Client: The target is a TlpA family protein disulfide reductase from Sphingobacteriaceae: MRGQVVLIDFWGSWCGPCKVSMPHLKGLYSKYKENGFEIVGIAQEHGKTLEVSKNSWNNAIGELGLEWINVLNNDGKEQFDIVKAYHVRGFPTKILLDEEGKVLLRVTASATNDIDRALQDIYGF

The starting nanobody is: QVQLVESGGGLVQAGGSLRLSCAVSGRTSDIVLAGWFRQAPGKEREFVATIYWKAGLALYADSVKGRFTISRDTAKNMVFLQMNSLKIEDTALYYCAVIGSRTISSVAKPGEYDYWGQGTQVTVSS

Computed backbone of the complex, before any changes:
Amino acid sequence: MRGQVVLIDFWGSWCGPCKVSMPHLKGLYSKYKENGFEIVGIAQEHGKTLEVSKNSWNNAIGELGLEWINVLNNDGKEQFDIVKAYHVRGFPTKILLDEEGKVLLRVTASATNDIDRALQDIYGF
Amino acid sequence: QVQLVESGGGLVQAGGSLRLSCAVSGRTSDIVLAGWFRQAPGKEREFVATIYWKAGLALYADSVKGRFTISRDTAKNMVFLQMNSLKIEDTALYYCAVIGSRTISSVAKPGEYDYWGQGTQVTVSS
């Protein structure tokens, strides 16, 4: 039975350390996506308008070649703010969740070794 | 190309429970998110809950968190909303909706959702 594990990646186009980690995340995604691993990128942008923020976000997705689910947290915050819901205080933050939504691991630095070890333990390779 | 049909609405007393169902048909392989919105008379359609189709991660509006549970069955192409501790202010027409895009500008805005059901009425009485 494959594990339905989600990595939430809190980032922004303005965040150098976030972007440095993207090649490694792409490697993890390629390695595990057929086994039920999903990445959800949650971006918070700092444009002066929503339109500027959307443009920066879309440009960064294209430039970085991000192929997983990407969600912008700049609009609709009065109804739901994902960054606030997960108590994210800074970027980068990566949160690994099990299929029930329980937090398995929370990393607040660009180093992803703990994530690598967790995924290897879950999937066995 | 995707059709959604809601069911399970009805009249219920405050404090009661209802379970809404949404049958999804057509080209379902591209579904990324499935969610529920509601619209009370004279108000705008508002976000209730959404669930990542494959991963099962659920997100809730603050107004329903702790009372409502969204779930899905990908084998049967069903989305559900279990509504507990219902309040008079939960009275609304409830819509099922899905997103087929992997780039999502907001999970909470109706304009982001590609396909919609007809709605099912939930009426909560004192």

How does it sit?

Consultant: Its CDR3 pairs backbone to backbone with target Asn70 and Leu72 and reaches Trp57, Asp75 and Phe80. CDR2 lies on a hydrophobic patch including target Ile8, Val40 and Ile69. Numbering is sequential along each chain. All structures and binding effects here are predictions, not experimental findings.

Client: What do Arg102→Tyr and Ile104→Phe do in CDR3?

Consultant: The design ranks far worse than its parent. Tyr102 gives up arginine's salt bridge to target Glu38 and hydrogen bonds to Tyr29 and Glu67. Phe104 loses the backbone bond to target Leu72, so the rings may disturb the pairing.

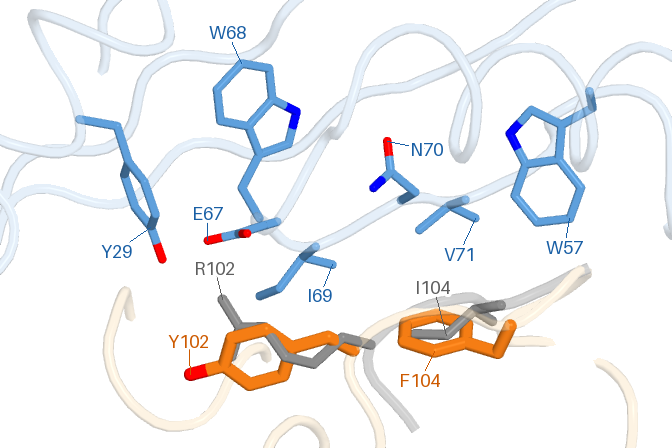
Arg102→Tyr and Ile104→Phe near target Tyr29, Ile69 and Val71, with old side chains gray, new ones orange and target residues blue. Dashes in these pictures mark polar contacts in a single prediction; some don't hold up in repeat predictions, and the text doesn't count them.

Client: And Arg102→Lys with Glu112→Tyr, also in CDR3?

Consultant: This outperforms the start in silico and becomes the parent. Lys102 sheds arginine's polar side-chain contacts, but Tyr112 hydrogen-bonds to target Lys54 and Asp75, where glutamate had no steady partner. That may be the gain, though neither change is isolated.

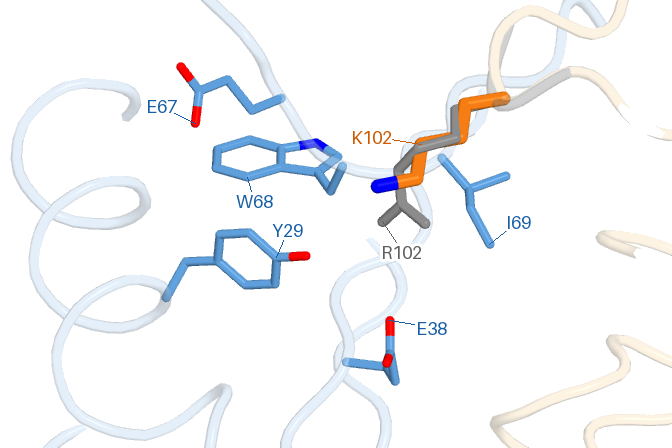
Arg102→Lys near target Tyr29, Glu38 and Ile69.

Client: What about Ile104→Leu, Ser106→Asp and Ala108→Val in that loop?

Consultant: Predicted binding is sharply reduced, and no reliable pose emerges. In the parent, Ile104 pairs with the target backbone, Ser106 bonds to target Asp75, and Ala108 grazes Phe80. Asp106 might repel Asp75, but any of these changes could be responsible.

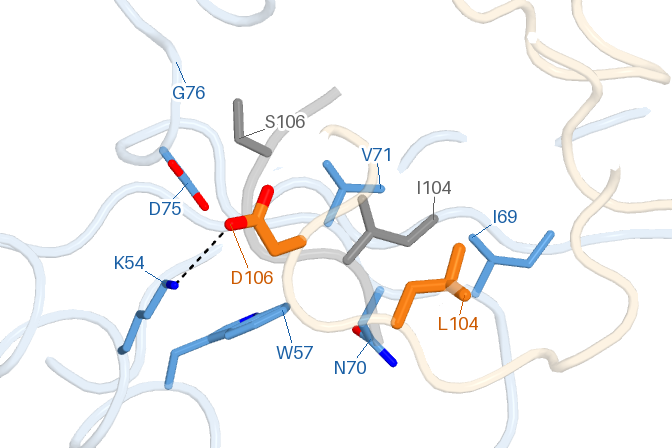
Ile104→Leu and Ser106→Asp near target Val71 and Asp75.

Client: How do Thr103→Trp and Ile104→Arg fare?

Consultant: They are predicted to destabilize the complex greatly, leaving its arrangement uncertain. The parent's Thr103 rests on target Trp57 and its Ile104 on Val71. Tryptophan may be too bulky, or arginine ill suited to a nonpolar contact.

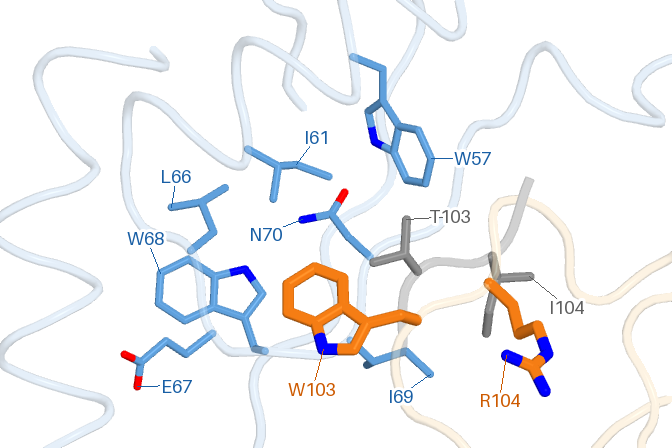
Thr103→Trp and Ile104→Arg near target Trp57 and Ile69.

Client: What about Thr103→Met with Val107→Ile?

Consultant: The pair ranks better and is carried forward. Met103 reaches beyond target Trp57 to Asn58 and Ile61 on the same helix, while Ile107 adds target Ile82 to valine's contacts with Val71 and Phe80. Together they probably bury more nonpolar surface.

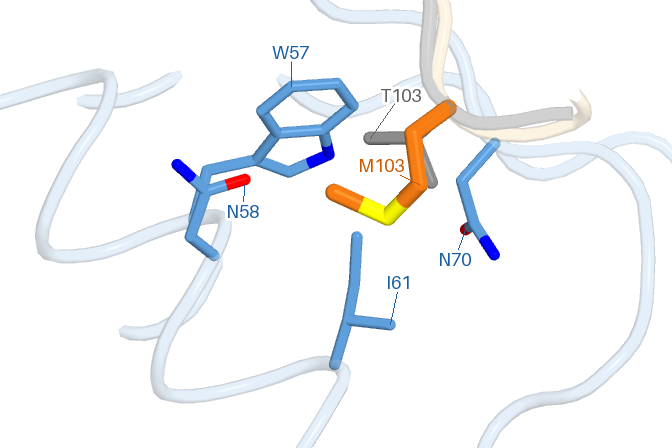
Thr103→Met near target Trp57, Asn58 and Ile61.

Client: In CDR2, what do Lys54→Arg and Ala55→Pro do?

Consultant: Predicted binding is essentially unchanged, so the parent stays. Pro55 adds target Val6 to alanine's contact with Glu38, while Arg54 only brushes Glu38, against which lysine packs. These shifts may offset each other.

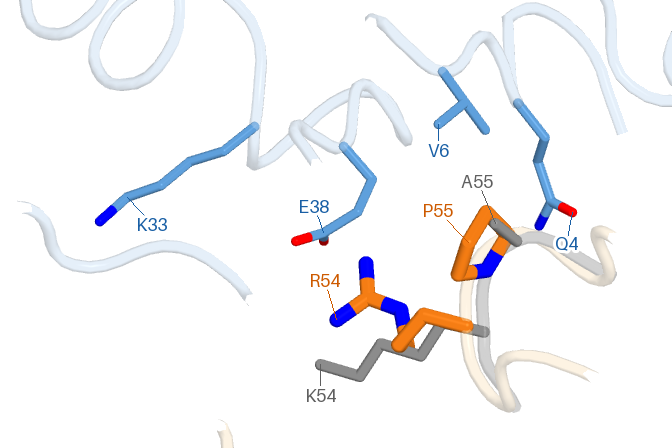
Lys54→Arg and Ala55→Pro near target Val6 and Glu38.

Client: And Ala55→Lys with Ser106→Leu?

Consultant: That design underperforms badly in silico, with no dependable placement. Lysine could in principle pair with target Glu38, which Ala55 touches. Leucine, however, cannot make serine's hydrogen bond to the target Asp75 backbone and may crowd that loop.

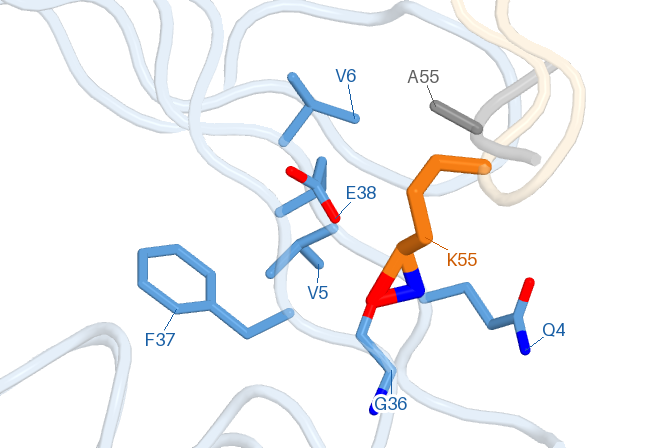
Ala55→Lys near target Val6 and Glu38.

Client: Suppose Lys54→Arg and Ala55→Pro come with Met103→Val?

Consultant: It ranks about level with the parent, which stays. Arg54 now forms a salt bridge with target Glu38, and Val103 retains only Trp57. Since the CDR2 pair alone is also neutral, methionine's longer reach appears dispensable.

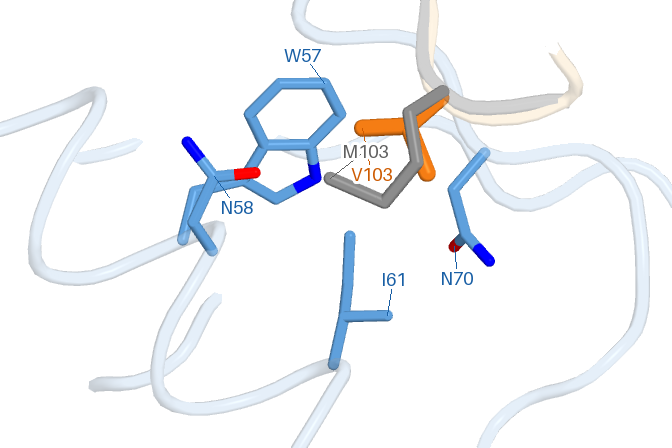
Met103→Val near target Trp57, Asn58 and Ile61.

Client: What happens with Tyr52→Asp in CDR2 and Met103→Asn?

Consultant: Predicted binding is much the same, and neither is kept. Asp52 largely abandons tyrosine's packing on target Val40 and Ile69, and Asn103 touches only Trp57. New contacts nearby, such as binder Leu59 on target Ile82, may compensate.

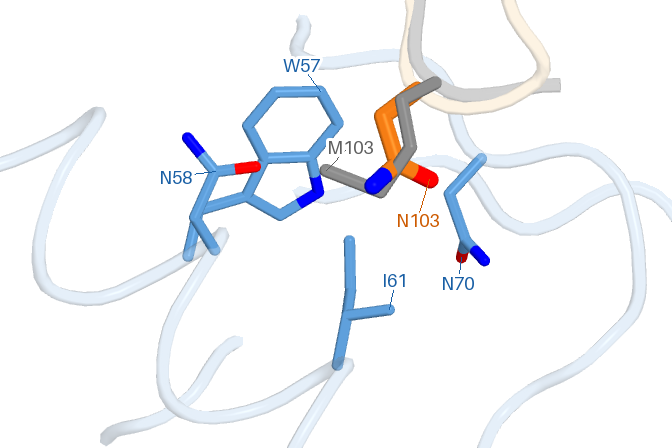
Met103→Asn near target Trp57, Asn58 and Ile61.

Client: How about Leu57→Phe in CDR2 with Ser106→Gly?

Consultant: These are expected to hurt. Phe57 keeps target Leu97 and adds Ile8 and Tyr86, but Gly106 loses the hydrogen bond to Asp75. Glycine's flexibility may loosen CDR3, or the ring may shift the fit.

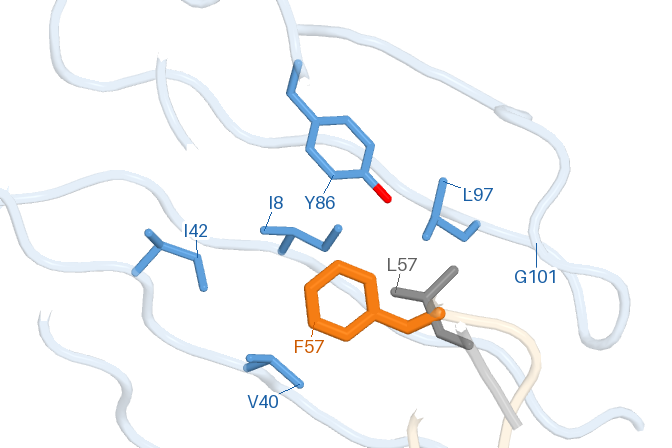
Leu57→Phe near target Ile8, Tyr86 and Leu97.

Client: And Ile107→Leu with Tyr112→Asp?

Consultant: The design ranks worse. Leu107 touches the same target residues as isoleucine, whereas Asp112 loses tyrosine's packing and hydrogen bonds with target Lys54 and Asp75. That points to 112, where a short acid probably cannot replace the ring.

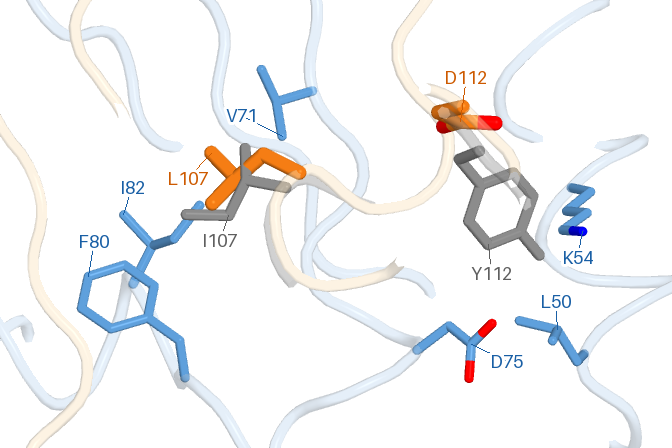
Ile107→Leu and Tyr112→Asp near target Lys54, Asp75 and Phe80.

Client: What of Ala55→Leu with Ser105→Gly in CDR3?

Consultant: Predicted binding barely moves, so the parent stands. Leu55 gains target Val6, and residue 105 only skims the target as either serine or glycine. Both positions seem forgiving.

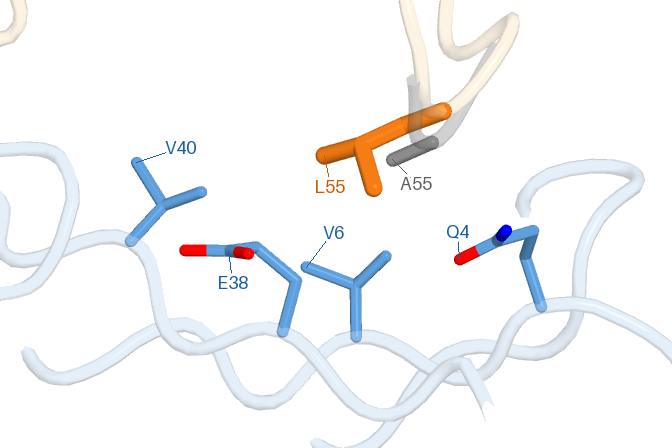
Ala55→Leu near target Val6 and Glu38.

Client: What about Leu59→Arg in CDR2 with Ser106→Leu?

Consultant: They are expected to hurt severely, and no convincing complex forms. Arginine puts a charge where Leu59 lies on target Phe80 and Tyr86. Leu106 also appears in an earlier design with no pose, making it a suspect, though it is never tried alone.

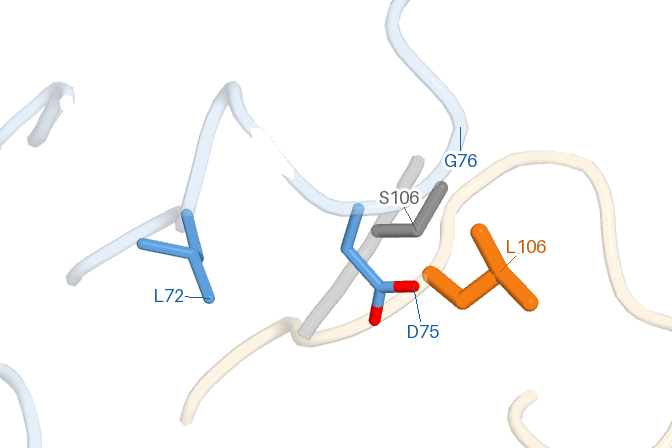
Ser106→Leu near target Leu72, Asp75 and Gly76.

Client: And Ala34→Val in CDR1, with Tyr52→Phe and Lys109→Leu?

Consultant: The trio is predicted to stabilize the complex and becomes the parent. Phe52 adds target Val71 to Val40 and Ile69, a nonpolar patch that plausibly suits a ring without a hydroxyl. In CDR3, Leu109 loses the salt bridge to target Asp75 but still lies against Asp75 and Gly76. Val34, like alanine, makes no steady contact. The credit cannot be divided.

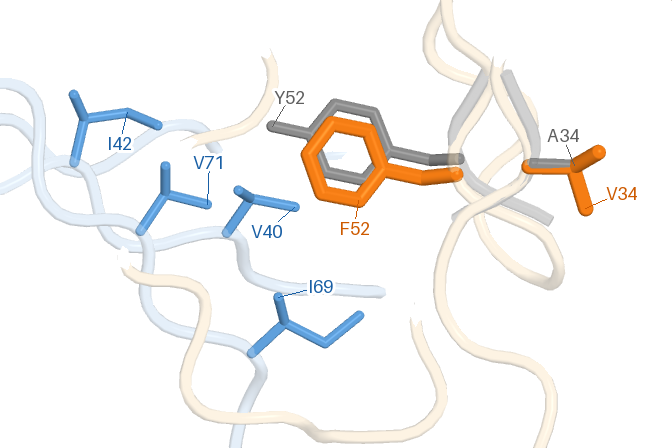
Tyr52→Phe and Ala34→Val, with target Val40, Ile69 and Val71.

Client: How do Ala58→Pro in CDR2, Lys102→Leu and Met103→Ile fare?

Consultant: The design ranks about the same and is not kept. Residue 58 still only grazes target Tyr86, and Ile103 holds Trp57 and Ile61 but not Asn58. Leu102 loses a hydrogen bond to the target Glu67 backbone yet keeps Ile69 and Asn70, suggesting that charge is optional here.

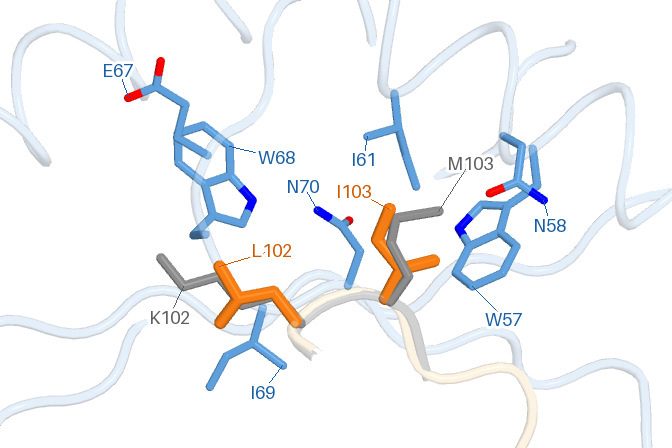
Lys102→Leu and Met103→Ile near target Trp57, Ile69 and Asn70.

Client: And Leu59→Phe, Ser106→Ala and Leu109→Ile?

Consultant: Predicted binding is about unchanged, and the parent remains. Phe59 adds target Ile82, Ile109 matches leucine's contacts, and Ala106 rests on target Asp75 without serine's hydrogen bond. A small side chain may matter more at 106 than the bond does.

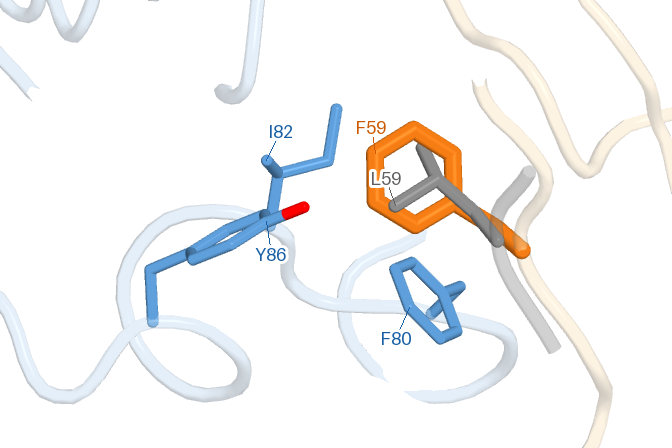
Leu59→Phe near target Phe80, Ile82 and Tyr86.

Client: Which design is best overall?

Consultant: The one carrying Ala34→Val, Tyr52→Phe, Arg102→Lys, Thr103→Met, Val107→Ile, Lys109→Leu and Glu112→Tyr. It ranks far better than the start, with a confidently predicted interface.

Its sequence is: QVQLVESGGGLVQAGGSLRLSCAVSGRTSDIVLVGWFRQAPGKEREFVATIFWKAGLALYADSVKGRFTISRDTAKNMVFLQMNSLKIEDTALYYCAVIGSKMISSIALPGYYDYWGQGTQVTVSS

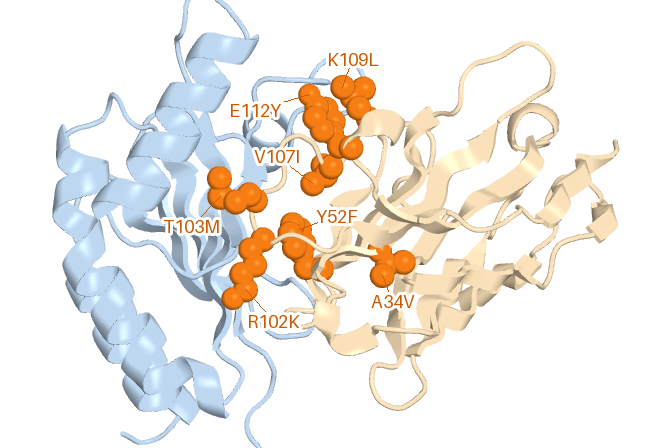
The final complex, target pale blue and binder pale orange, with side chains that differ from the start as orange spheres.

Client: So what does this target want from a binder?

Consultant: The predictions favor CDR3 backbone pairing with target Asn70 and Leu72, flanked by nonpolar packing. They favor isoleucine at binder 104 on target Val71, isoleucine at 107 against Phe80 and Ile82, and tyrosine at 112 bridging target Lys54 and Asp75. Binder 106 suits serine or alanine, and 109 an aliphatic side chain. In CDR2, the best design has phenylalanine at 52 and leucine at 57 and 59, while 102 and 103 tolerate several medium-sized side chains.

They disfavor designs that replace Ile104, put leucine, aspartate or glycine at 106, large rings at 102 or 103, an acid at 112, or a positive charge at 55 or 59. Each of those changes comes with others, so the individual warnings are inferences.